# Interface edits to a minibinder against a Nostocales fasciclin domain

## The starting design

The starting design was a 77-residue helical minibinder, modelled with its first two helices against a fasciclin domain-containing protein from Nostocales.

Target sequence: MRLTPVYYVILRLESVAFAKLPKGTVDSLLKDIPKLKKILTYHVVSGKVLAADVVKLKSATTVEGSDVKIDASHGVKINNATVATPDIAADNGVIHVIDTVLIPA

Starting binder sequence: EDYKKEFKRFEIIMKAWADIWSDKGKSKNIKRAIRRLIRRDIRRFRRKLRREGKSGEYGLEERLSELEKEVLKRIRQ

Predicted complex (target, then binder):
């Protein structure tokens, strides 16, 4: 396939999300780059997930390889994180801002 | 507050993004989205430094600009 119509959902971390982590957790991740990279790629979803489409999904696979859960019953949650900022449209992706760091299982 | 430590954390995270997405085998589409994310994060960090004025260490804005160039260059390929 020469072109793949792939849209990416990028779950951007706010400084508030880092502040919710236990003390020392961020510093530990910064010394364990492979684990940091797994967490970062867990915040990227392959495929388009627009606000209008979110209510139809129960889960999505991340670039890290494992899934995130999606709950759209009262706003949008990804695992235990709340989507705080509306979609930022891009040619090939959508950026959702979340308030909590997602940790792969 | 210790903005030097906060900048160091930010720098490590931005460089990790560059490591993840510098691979030539990765999709150009996702690299473009990641570059936009990085640009937004750097703009927000720069605005924070400026809003708090004196709290910026000597040279932090210049270091932030150099970091942006390095990271975006690595992902463009």
């Amino acid at each position: 396939m020469r072109l793949t119509p792939v849209y990416y959902v990028i779950l951007r971390l706010e400084s508030v999300a880092f502040a919710k982590l236990p003390k020392g957790t961020v510093d530990s991740l910064l010394k364990d780059i492979p684990k940091l990279k797994k967490i970062l790629t867990y915040h990227v979803v392959s495929g388009k997930v627009l606000a209008a489409d979110v209510v139809k999904l129960k889960s999505a696979t991340t670039v890290e390889g494992s899934d995130v859960k999606i709950d759209a019953s009262h706003g949008v949650k990804i695992n235990n994180a709340t989507v705080a900022t509306p979609d930022i449209a891009a040619d090939n992706g959508v950026i959702h801002v979340i308030d909590t760091v997602l940790i792969p299982a | 507050e210790d903005y030097k430590k906060e900048f160091k954390r930010f720098e490590i995270i931005m460089k990790a993004w560059a490591d993840i997405w510098s691979d030539k085998g990765k999709s150009k589409n996702i690299k473009r989205a990641i570059r936009r994310l990085i640009r937004r994060d750097i703009r927000r960090f720069r605005r924070k430094l400026r809003r708090e004025g004196k709290s910026g260490e000597y040279g932090l804005e210049e270091r932030l600009s150099e970091l942006e160039k390095e990271v975006l260059k690595r992902i463009r390929q």

Residues belong to the binder unless assigned to the target. Helix 1 laid Ile12, Ile13, Ala16, Trp17 and Ile20 against a largely hydrophobic target surface that included Phe18, Leu30, Leu36, Leu40 and Val44. Arg9 and Asp19 flanked this patch with salt bridges. Helix 2 crossed target strand residues Tyr8, Ile10 and Arg12, and paired Arg32 and Arg36 with target loop residue Asp91.

All structures and changes in binding were computed, and none was checked by measurement. Each variant was built on the baseline, the best design up to that point, and compared with it.

## Arginine 9 to lysine, isoleucine 13 to tyrosine, aspartate 19 to phenylalanine, serine 27 to threonine

Arg9 and Asp19 formed salt bridges with target Asp27 and Lys37, respectively. Ile13 touched target Phe18, and loop residue Ser27 grazed target Tyr8. The edits were predicted to be severely damaging, and no reliable pose emerged. Phenylalanine cannot form a salt bridge, which may have contributed.

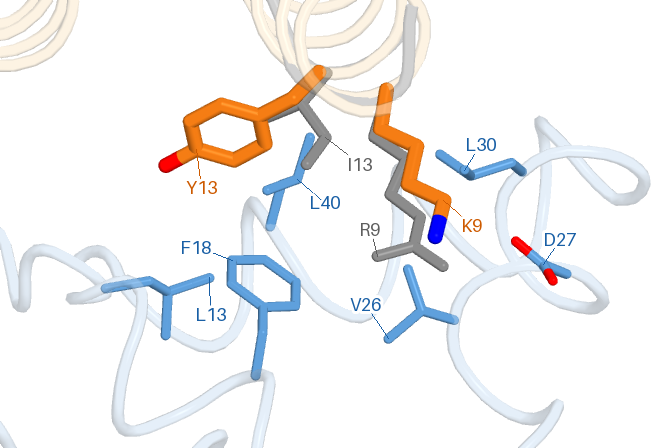
Arginine 9 to lysine and isoleucine 13 to tyrosine overlaid near target Phe18, Asp27 and Leu30, with old side chains gray, new ones orange and target residues blue. The close-ups each come from a single predicted structure, whose polar contacts are dashed; a bond that most other predictions lack is treated as absent in the text.

## Isoleucine 12 to lysine, aspartate 19 to tryptophan, asparagine 29 to phenylalanine, isoleucine 34 to glutamine

Ile12, Asp19, Asn29 and Ile34 contacted target Leu30, Lys37, Asn92 and Ile10, respectively. Computed binding went down sharply, leaving the binder's position uncertain. Polar side chains were probably poor replacements for isoleucines facing hydrophobic partners.

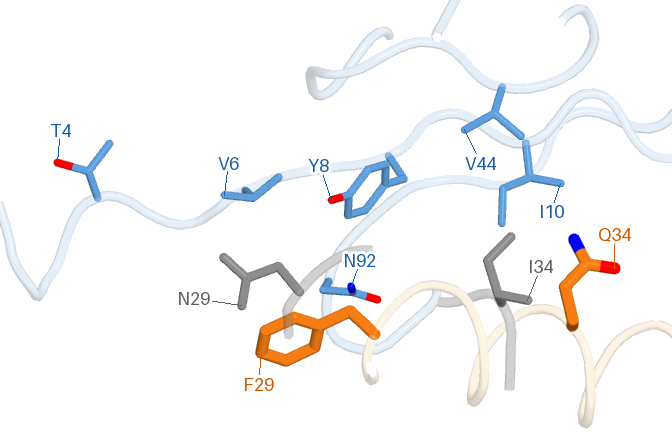
Asparagine 29 to phenylalanine and isoleucine 34 to glutamine near target Ile10 and Asn92.

## Lysine 5 to glutamate, isoleucine 12 to threonine, lysine 26 to tyrosine, leucine 60 to alanine

Only Ile12 had a persistent partner, target Leu30. This variant was predicted to destabilize the complex. Thr12 still reached that leucine and Tyr26 brushed target Val63, but Arg32 lost its salt bridge. Threonine's smaller nonpolar surface may have covered the leucine less well.

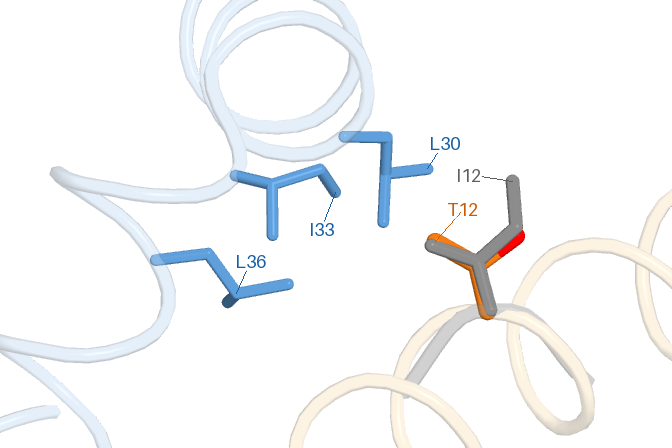
Isoleucine 12 to threonine near target Leu30, Ile33 and Leu36.

## Arginine 36 to glutamate, isoleucine 75 to threonine

Arg36 formed a salt bridge with target Asp91, while Ile75 lay in helix 3, away from the interface. The pair was predicted to be advantageous and was carried into the baseline.

Glu36 hydrogen-bonded to target Tyr8 and the backbone of target Asp91, and packed against target Ala90. Lys26 reached target Val63, and Arg40 no longer sat close to the like-charged target Arg12. These changes may have outweighed the loss of the Arg32 and Arg36 salt bridges and the new proximity of two acidic side chains. Neither edit was tested alone.

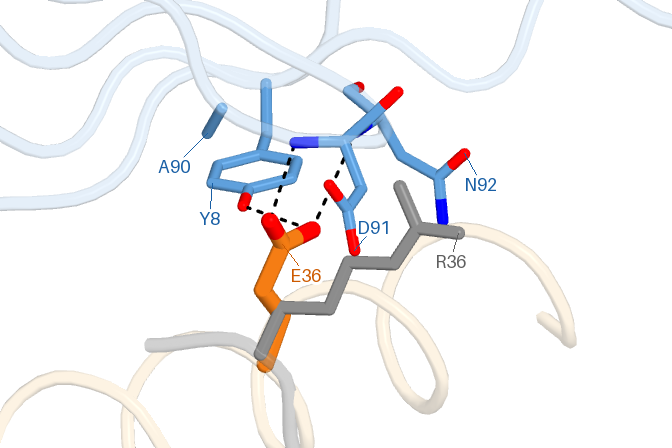
Arginine 36 to glutamate near target Tyr8, Ala90 and Asp91, with the old binder overlaid on the new pose.

## Isoleucine 12 to leucine, isoleucine 20 to asparagine

Ile12 rested on target Leu30, and Ile20 sat among target Lys37, Leu40 and Thr41. The edits were predicted to destabilize the complex greatly, and no dependable pose was found. A polar amide in Ile20's largely nonpolar site seemed the likelier cause.

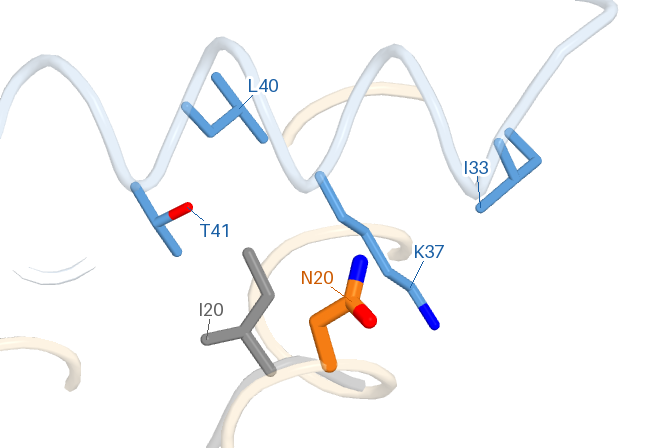
Isoleucine 20 to asparagine overlaid near target Lys37, Leu40 and Thr41.

## Isoleucine 12 to valine, isoleucine 13 to tryptophan

In this baseline, these helix 1 neighbors touched target Leu30 and Leu40, respectively. Computed binding went down. Val12 kept its partner and Trp13 spread across target Leu13, Phe18, Leu36 and Leu40, but Arg9 lost its salt bridge. The bulky ring may have gained packing at its neighbor's expense.

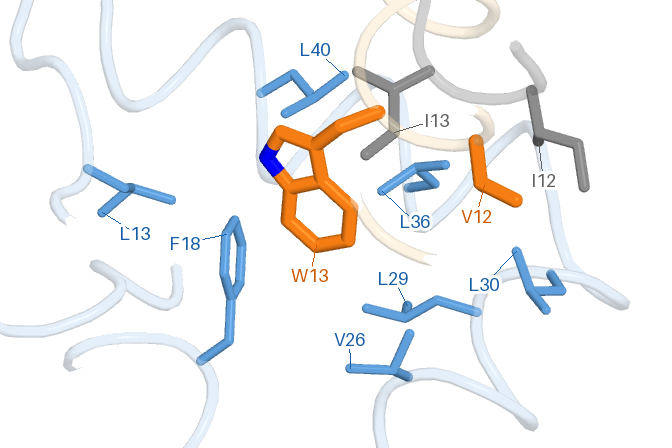
Isoleucine 12 to valine and isoleucine 13 to tryptophan near target Phe18, Leu30 and Leu40.

## Aspartate 19 to alanine, isoleucine 20 to valine, alanine 33 to serine, leucine 37 to tyrosine

Asp19 and Ile20 both contacted target Lys37, while Ala33 and Leu37 lay on target Tyr8 and Ile10. The combination was predicted to be highly damaging. The Asp19 salt bridge disappeared, Val20 fell short of target Thr41, and Ser33 made only glancing contacts. Tyr37 reached target Arg12, apparently too small a gain to compensate.

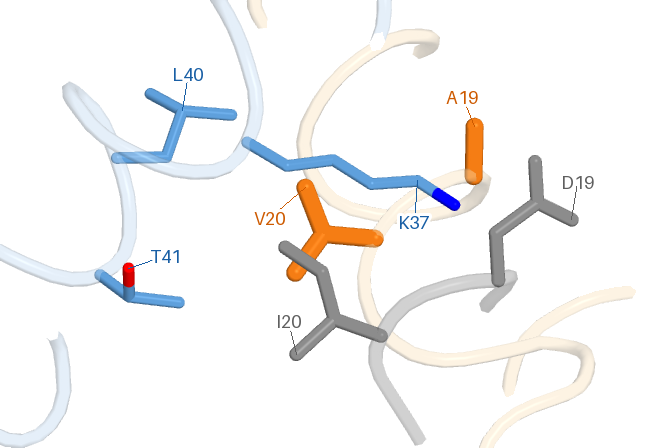
Aspartate 19 to alanine and isoleucine 20 to valine near target Lys37, Leu40 and Thr41.

## Tryptophan 17 to phenylalanine, isoleucine 20 to valine, alanine 33 to leucine, glutamate 36 to arginine

Trp17 and Ile20 shared target Leu40, and Ala33 and Glu36 shared target Tyr8. Computed binding went down steeply, with no trustworthy pose. Shrinking two hydrophobic anchors while enlarging both helix 2 residues may have spoiled the fit on both helices.

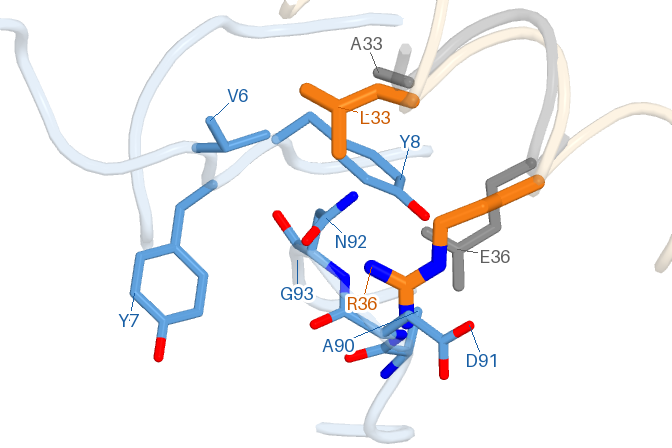
Alanine 33 to leucine and glutamate 36 to arginine overlaid near target Tyr8 and Asp91.

## Tryptophan 17 to tyrosine, arginine 44 to glutamate

Trp17 spanned target Leu40 and Val44, and Arg44 packed against target Arg12 despite their like charges. The variant was predicted to be damaging. Tyr17 lost target Val44, and Glu44 only skimmed the arginine without forming a salt bridge. Lost packing probably mattered more than the removed repulsion.

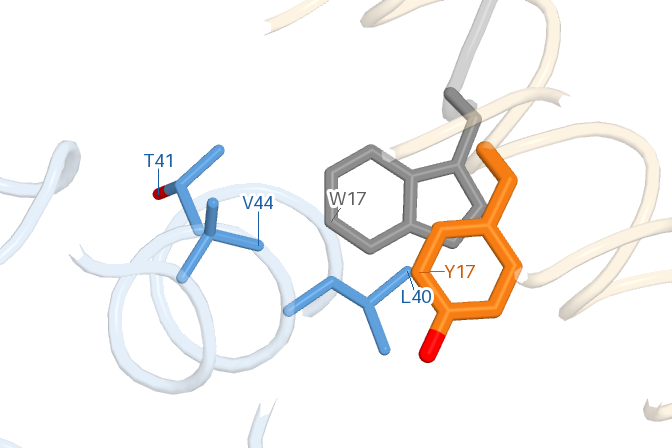
Tryptophan 17 to tyrosine near target Leu40 and Val44.

## Arginine 9 to histidine, isoleucine 12 to valine, isoleucine 20 to phenylalanine, alanine 33 to proline

Arg9 and Ile12 covered target Leu30, Ile20 met target Leu40, and Ala33 faced target Tyr8. A large destabilization of the complex was predicted, and the binder could not be placed reliably. Proline, which lacks a backbone amide hydrogen, may have disrupted helix 2.

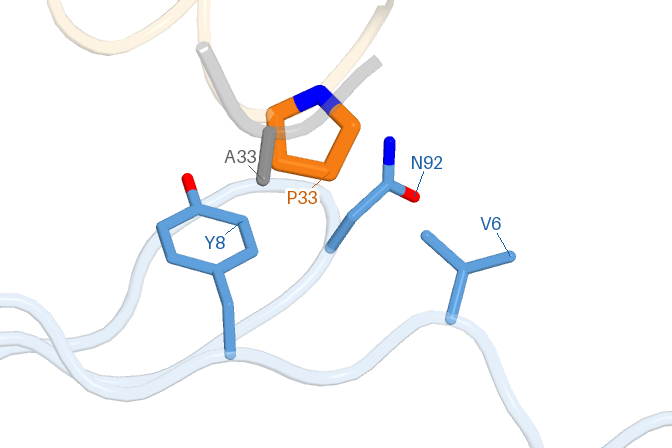
Alanine 33 to proline overlaid near target Val6, Tyr8 and Asn92.

## Aspartate 19 to proline, isoleucine 20 to tyrosine, glutamate 36 to asparagine, leucine 37 to isoleucine

Asp19 and Ile20 engaged target Lys37, Glu36 hydrogen-bonded to target Tyr8, and Leu37 touched target Ile10. These edits were predicted to be very damaging and gave no credible pose. A proline beside a bulky new ring could have distorted helix 1.

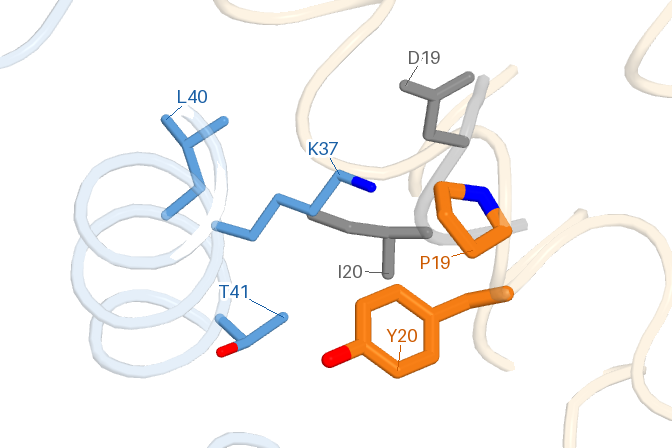
Aspartate 19 to proline and isoleucine 20 to tyrosine overlaid near target Lys37 and Leu40.

## Lysine 26 to tryptophan, arginine 44 to methionine

Loop residue Lys26 leaned on target Val63, and Arg44 on target Arg12. Computed binding went down substantially. Trp26 retained its partner, but the binder shifted, Met44 made no lasting contact, and Glu36 left target Ala90. Accommodating the large ring may have displaced helix 2.

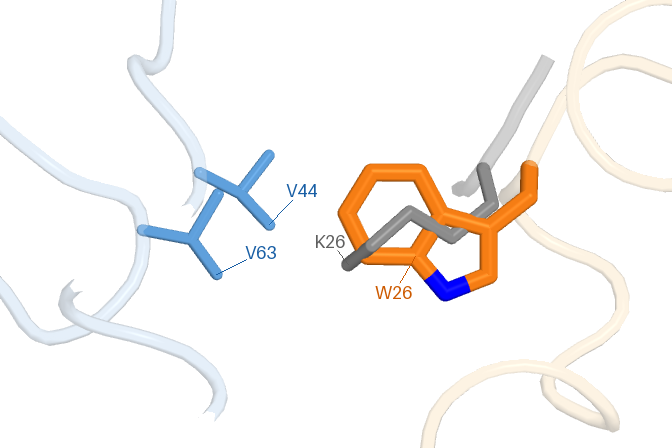
Lysine 26 to tryptophan near target Val44 and Val63, with the old binder overlaid on the new pose.

## Alanine 16 to leucine, isoleucine 20 to methionine, lysine 26 to glutamate, arginine 44 to proline

The original residues touched target Leu36, Leu40, Val63 and Arg12, respectively. The set was predicted to destabilize the complex severely, and its pose was unresolved. Crowding at position 16 and a proline within helix 2 were both plausible causes.

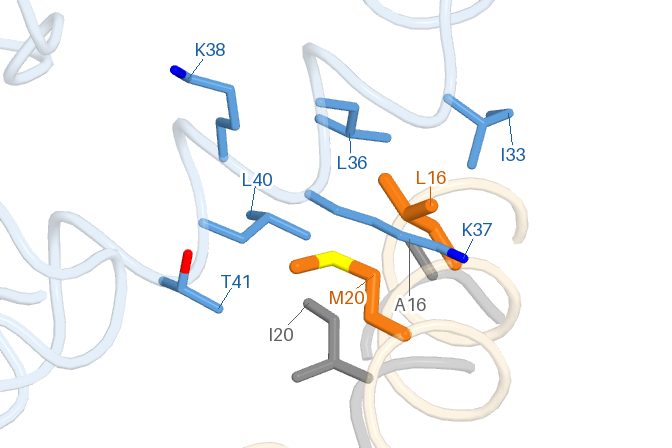
Alanine 16 to leucine and isoleucine 20 to methionine overlaid near target Leu36 and Leu40.

## Arginine 9 to lysine, isoleucine 13 to tyrosine

Arg9 contacted target Val26, Asp27 and Leu30, and Ile13 touched target Leu40. Without the edits that had accompanied it earlier, the pair was predicted to be damaging. Lys9 kept only target Leu30, Tyr13 gained no partner, and Asp19 lost its salt bridge. Positive charge alone apparently could not replace arginine's reach and broad guanidinium group.

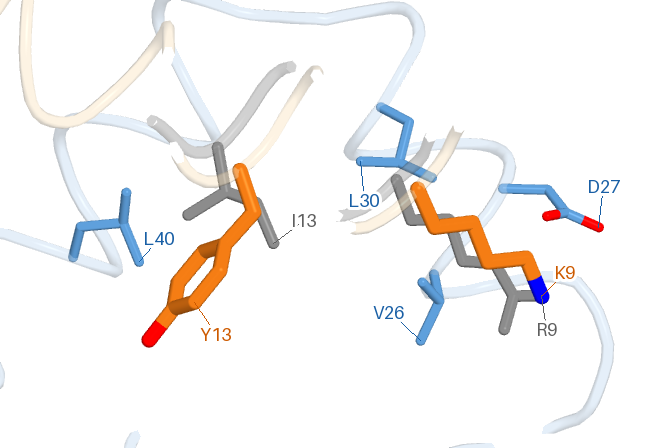
Arginine 9 to lysine and isoleucine 13 to tyrosine near target Asp27, Leu30 and Leu40.

## Alanine 33 to tyrosine, glutamate 36 to phenylalanine

Ala33 packed against target Tyr8, and Glu36 hydrogen-bonded to that tyrosine and the target Asp91 backbone. Computed binding went down. In a shifted pose, Tyr33 touched target Ile10 and Gly93 and hydrogen-bonded to the target Val94 backbone. Phe36 merely grazed target Ile95, and Leu37 lost target Ile10. The two rings probably did not fit the original arrangement.

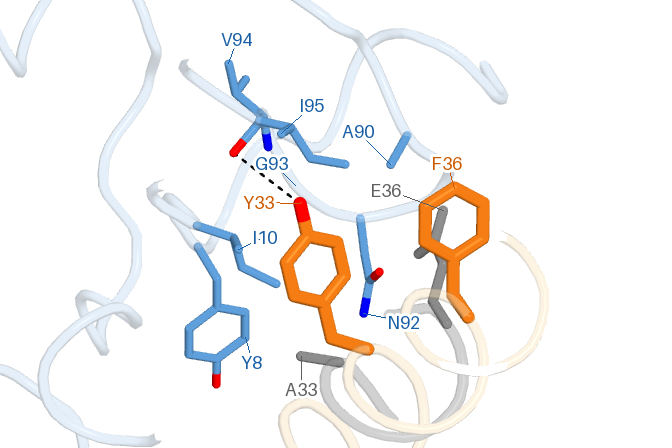
Alanine 33 to tyrosine and glutamate 36 to phenylalanine near target Tyr8, Ile10 and Val94.

## Glutamate 11 to arginine, asparagine 29 to isoleucine, leucine 37 to histidine, aspartate 41 to glutamate

In this baseline, Asn29 touched target Val6 and Leu37 touched target Ile10, while Glu11 and Asp41 had no regular partners. The variant was predicted to stabilize the complex, and all four edits entered the baseline.

Ile29 packed on target Tyr7, His37 kept target Ile10, and the longer Glu41 reached target Arg12. Arg11 stayed off the interface, and Asp19 lost its salt bridge. Nonpolar packing on the tyrosine and an acidic group near the arginine may both have helped, but no edit was isolated.

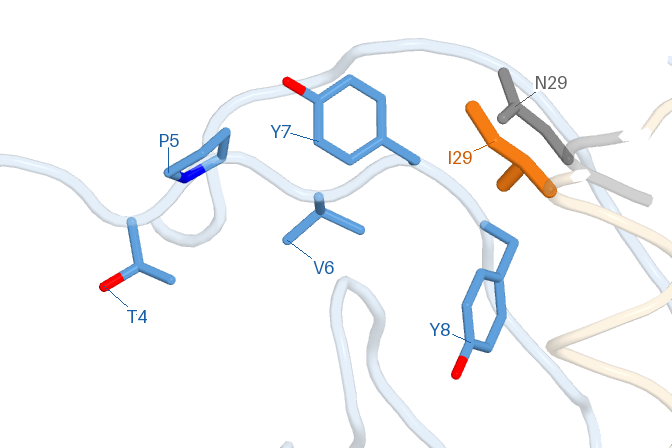
Asparagine 29 to isoleucine near target Val6, Tyr7 and Tyr8.

## Isoleucine 29 to tyrosine, glutamate 36 to leucine

Ile29 lay on target Tyr7, while Glu36 now sat near target Asp91 without its earlier hydrogen bonds. The edits were predicted to be damaging. Tyr29 moved to target Val6 and Tyr8, Leu36 scarcely reached target Ala90, and Arg40 lost a hydrogen bond to the target Ala89 backbone. Helix 2 may have been less well seated.

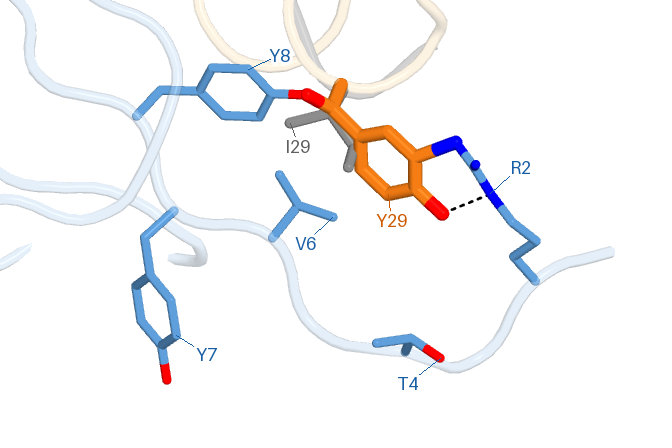
Isoleucine 29 to tyrosine near target Val6, Tyr7 and Tyr8.

## Lysine 5 to arginine, aspartate 23 to threonine, glutamate 36 to lysine, arginine 44 to methionine

Lys5 brushed target Asp27, and loop residue Asp23 now supplied the salt bridge to target Lys37. Glu36 and Arg44 faced like charges, target Asp91 and Arg12. Computed binding went down. Met44 kept its packing, but Arg5 and Thr23 lacked partners, and Lys36 formed no salt bridge. Losing the Asp23 pairing may have outweighed any relief of repulsion.

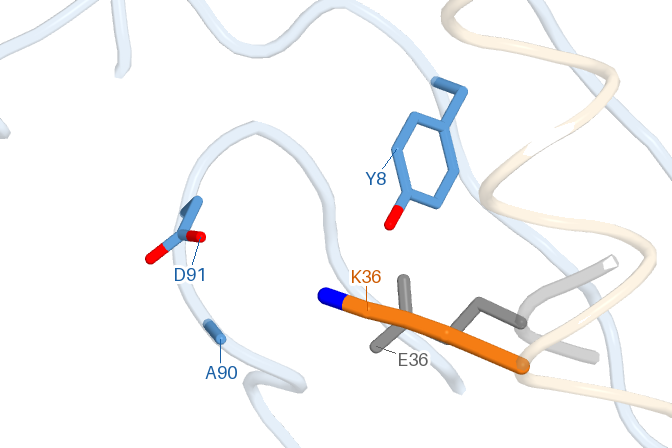
Glutamate 36 to lysine near target Tyr8, Ala90 and Asp91.

## The final design

The best design carried Arg11, Ile29, Glu36, His37, Glu41 and Thr75. Its interface was modelled with confidence, and its predicted binding was far better than that of the starting design.

Final binder sequence: EDYKKEFKRFRIIMKAWADIWSDKGKSKIIKRAIREHIRREIRRFRRKLRREGKSGEYGLEERLSELEKEVLKRTRQ

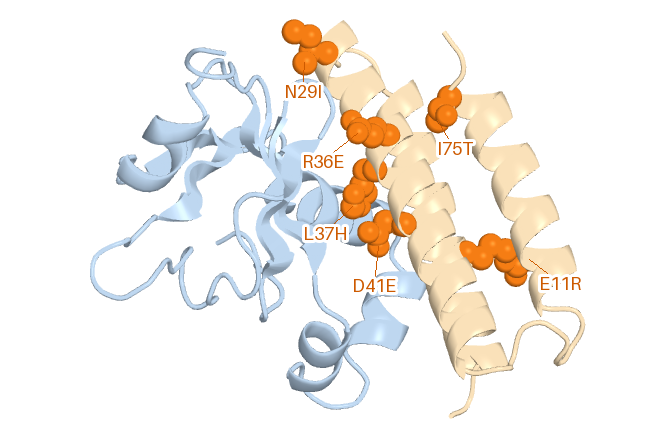
The final complex, with the target pale blue, the binder pale orange and side chains that differ from the start as orange spheres.

## What the predictions favored

Because edits always came in groups, preferences at individual positions remained inferences. On helix 1, the predictions favored isoleucines at 12, 13 and 20, a small Ala16 and a large Trp17 against the target's leucine-rich surface. Every variant that replaced Ile20 was predicted to be severely damaging. At the edges, they favored Arg9 for target Asp27, an acidic partner such as Asp23 for target Lys37, and Lys26 on target Val63.

On helix 2, they favored aliphatic Ile29 on target Tyr7, small Ala33 on target Tyr8, His37 on target Ile10, and Arg40 bonded to the target Ala89 backbone. The long side chains of Glu41 and Arg44 suited target Arg12. Glu36 was retained beside target Asp91, although the final contacts did not explain that preference.

The predictions argued against helical prolines, polar replacements in the hydrophobic patch, and bulky rings at positions 13, 26 and 33. They also cautioned against judging by charge alone, since no variant that replaced Glu36 or Arg44 to remove a like-charge pair improved computed binding.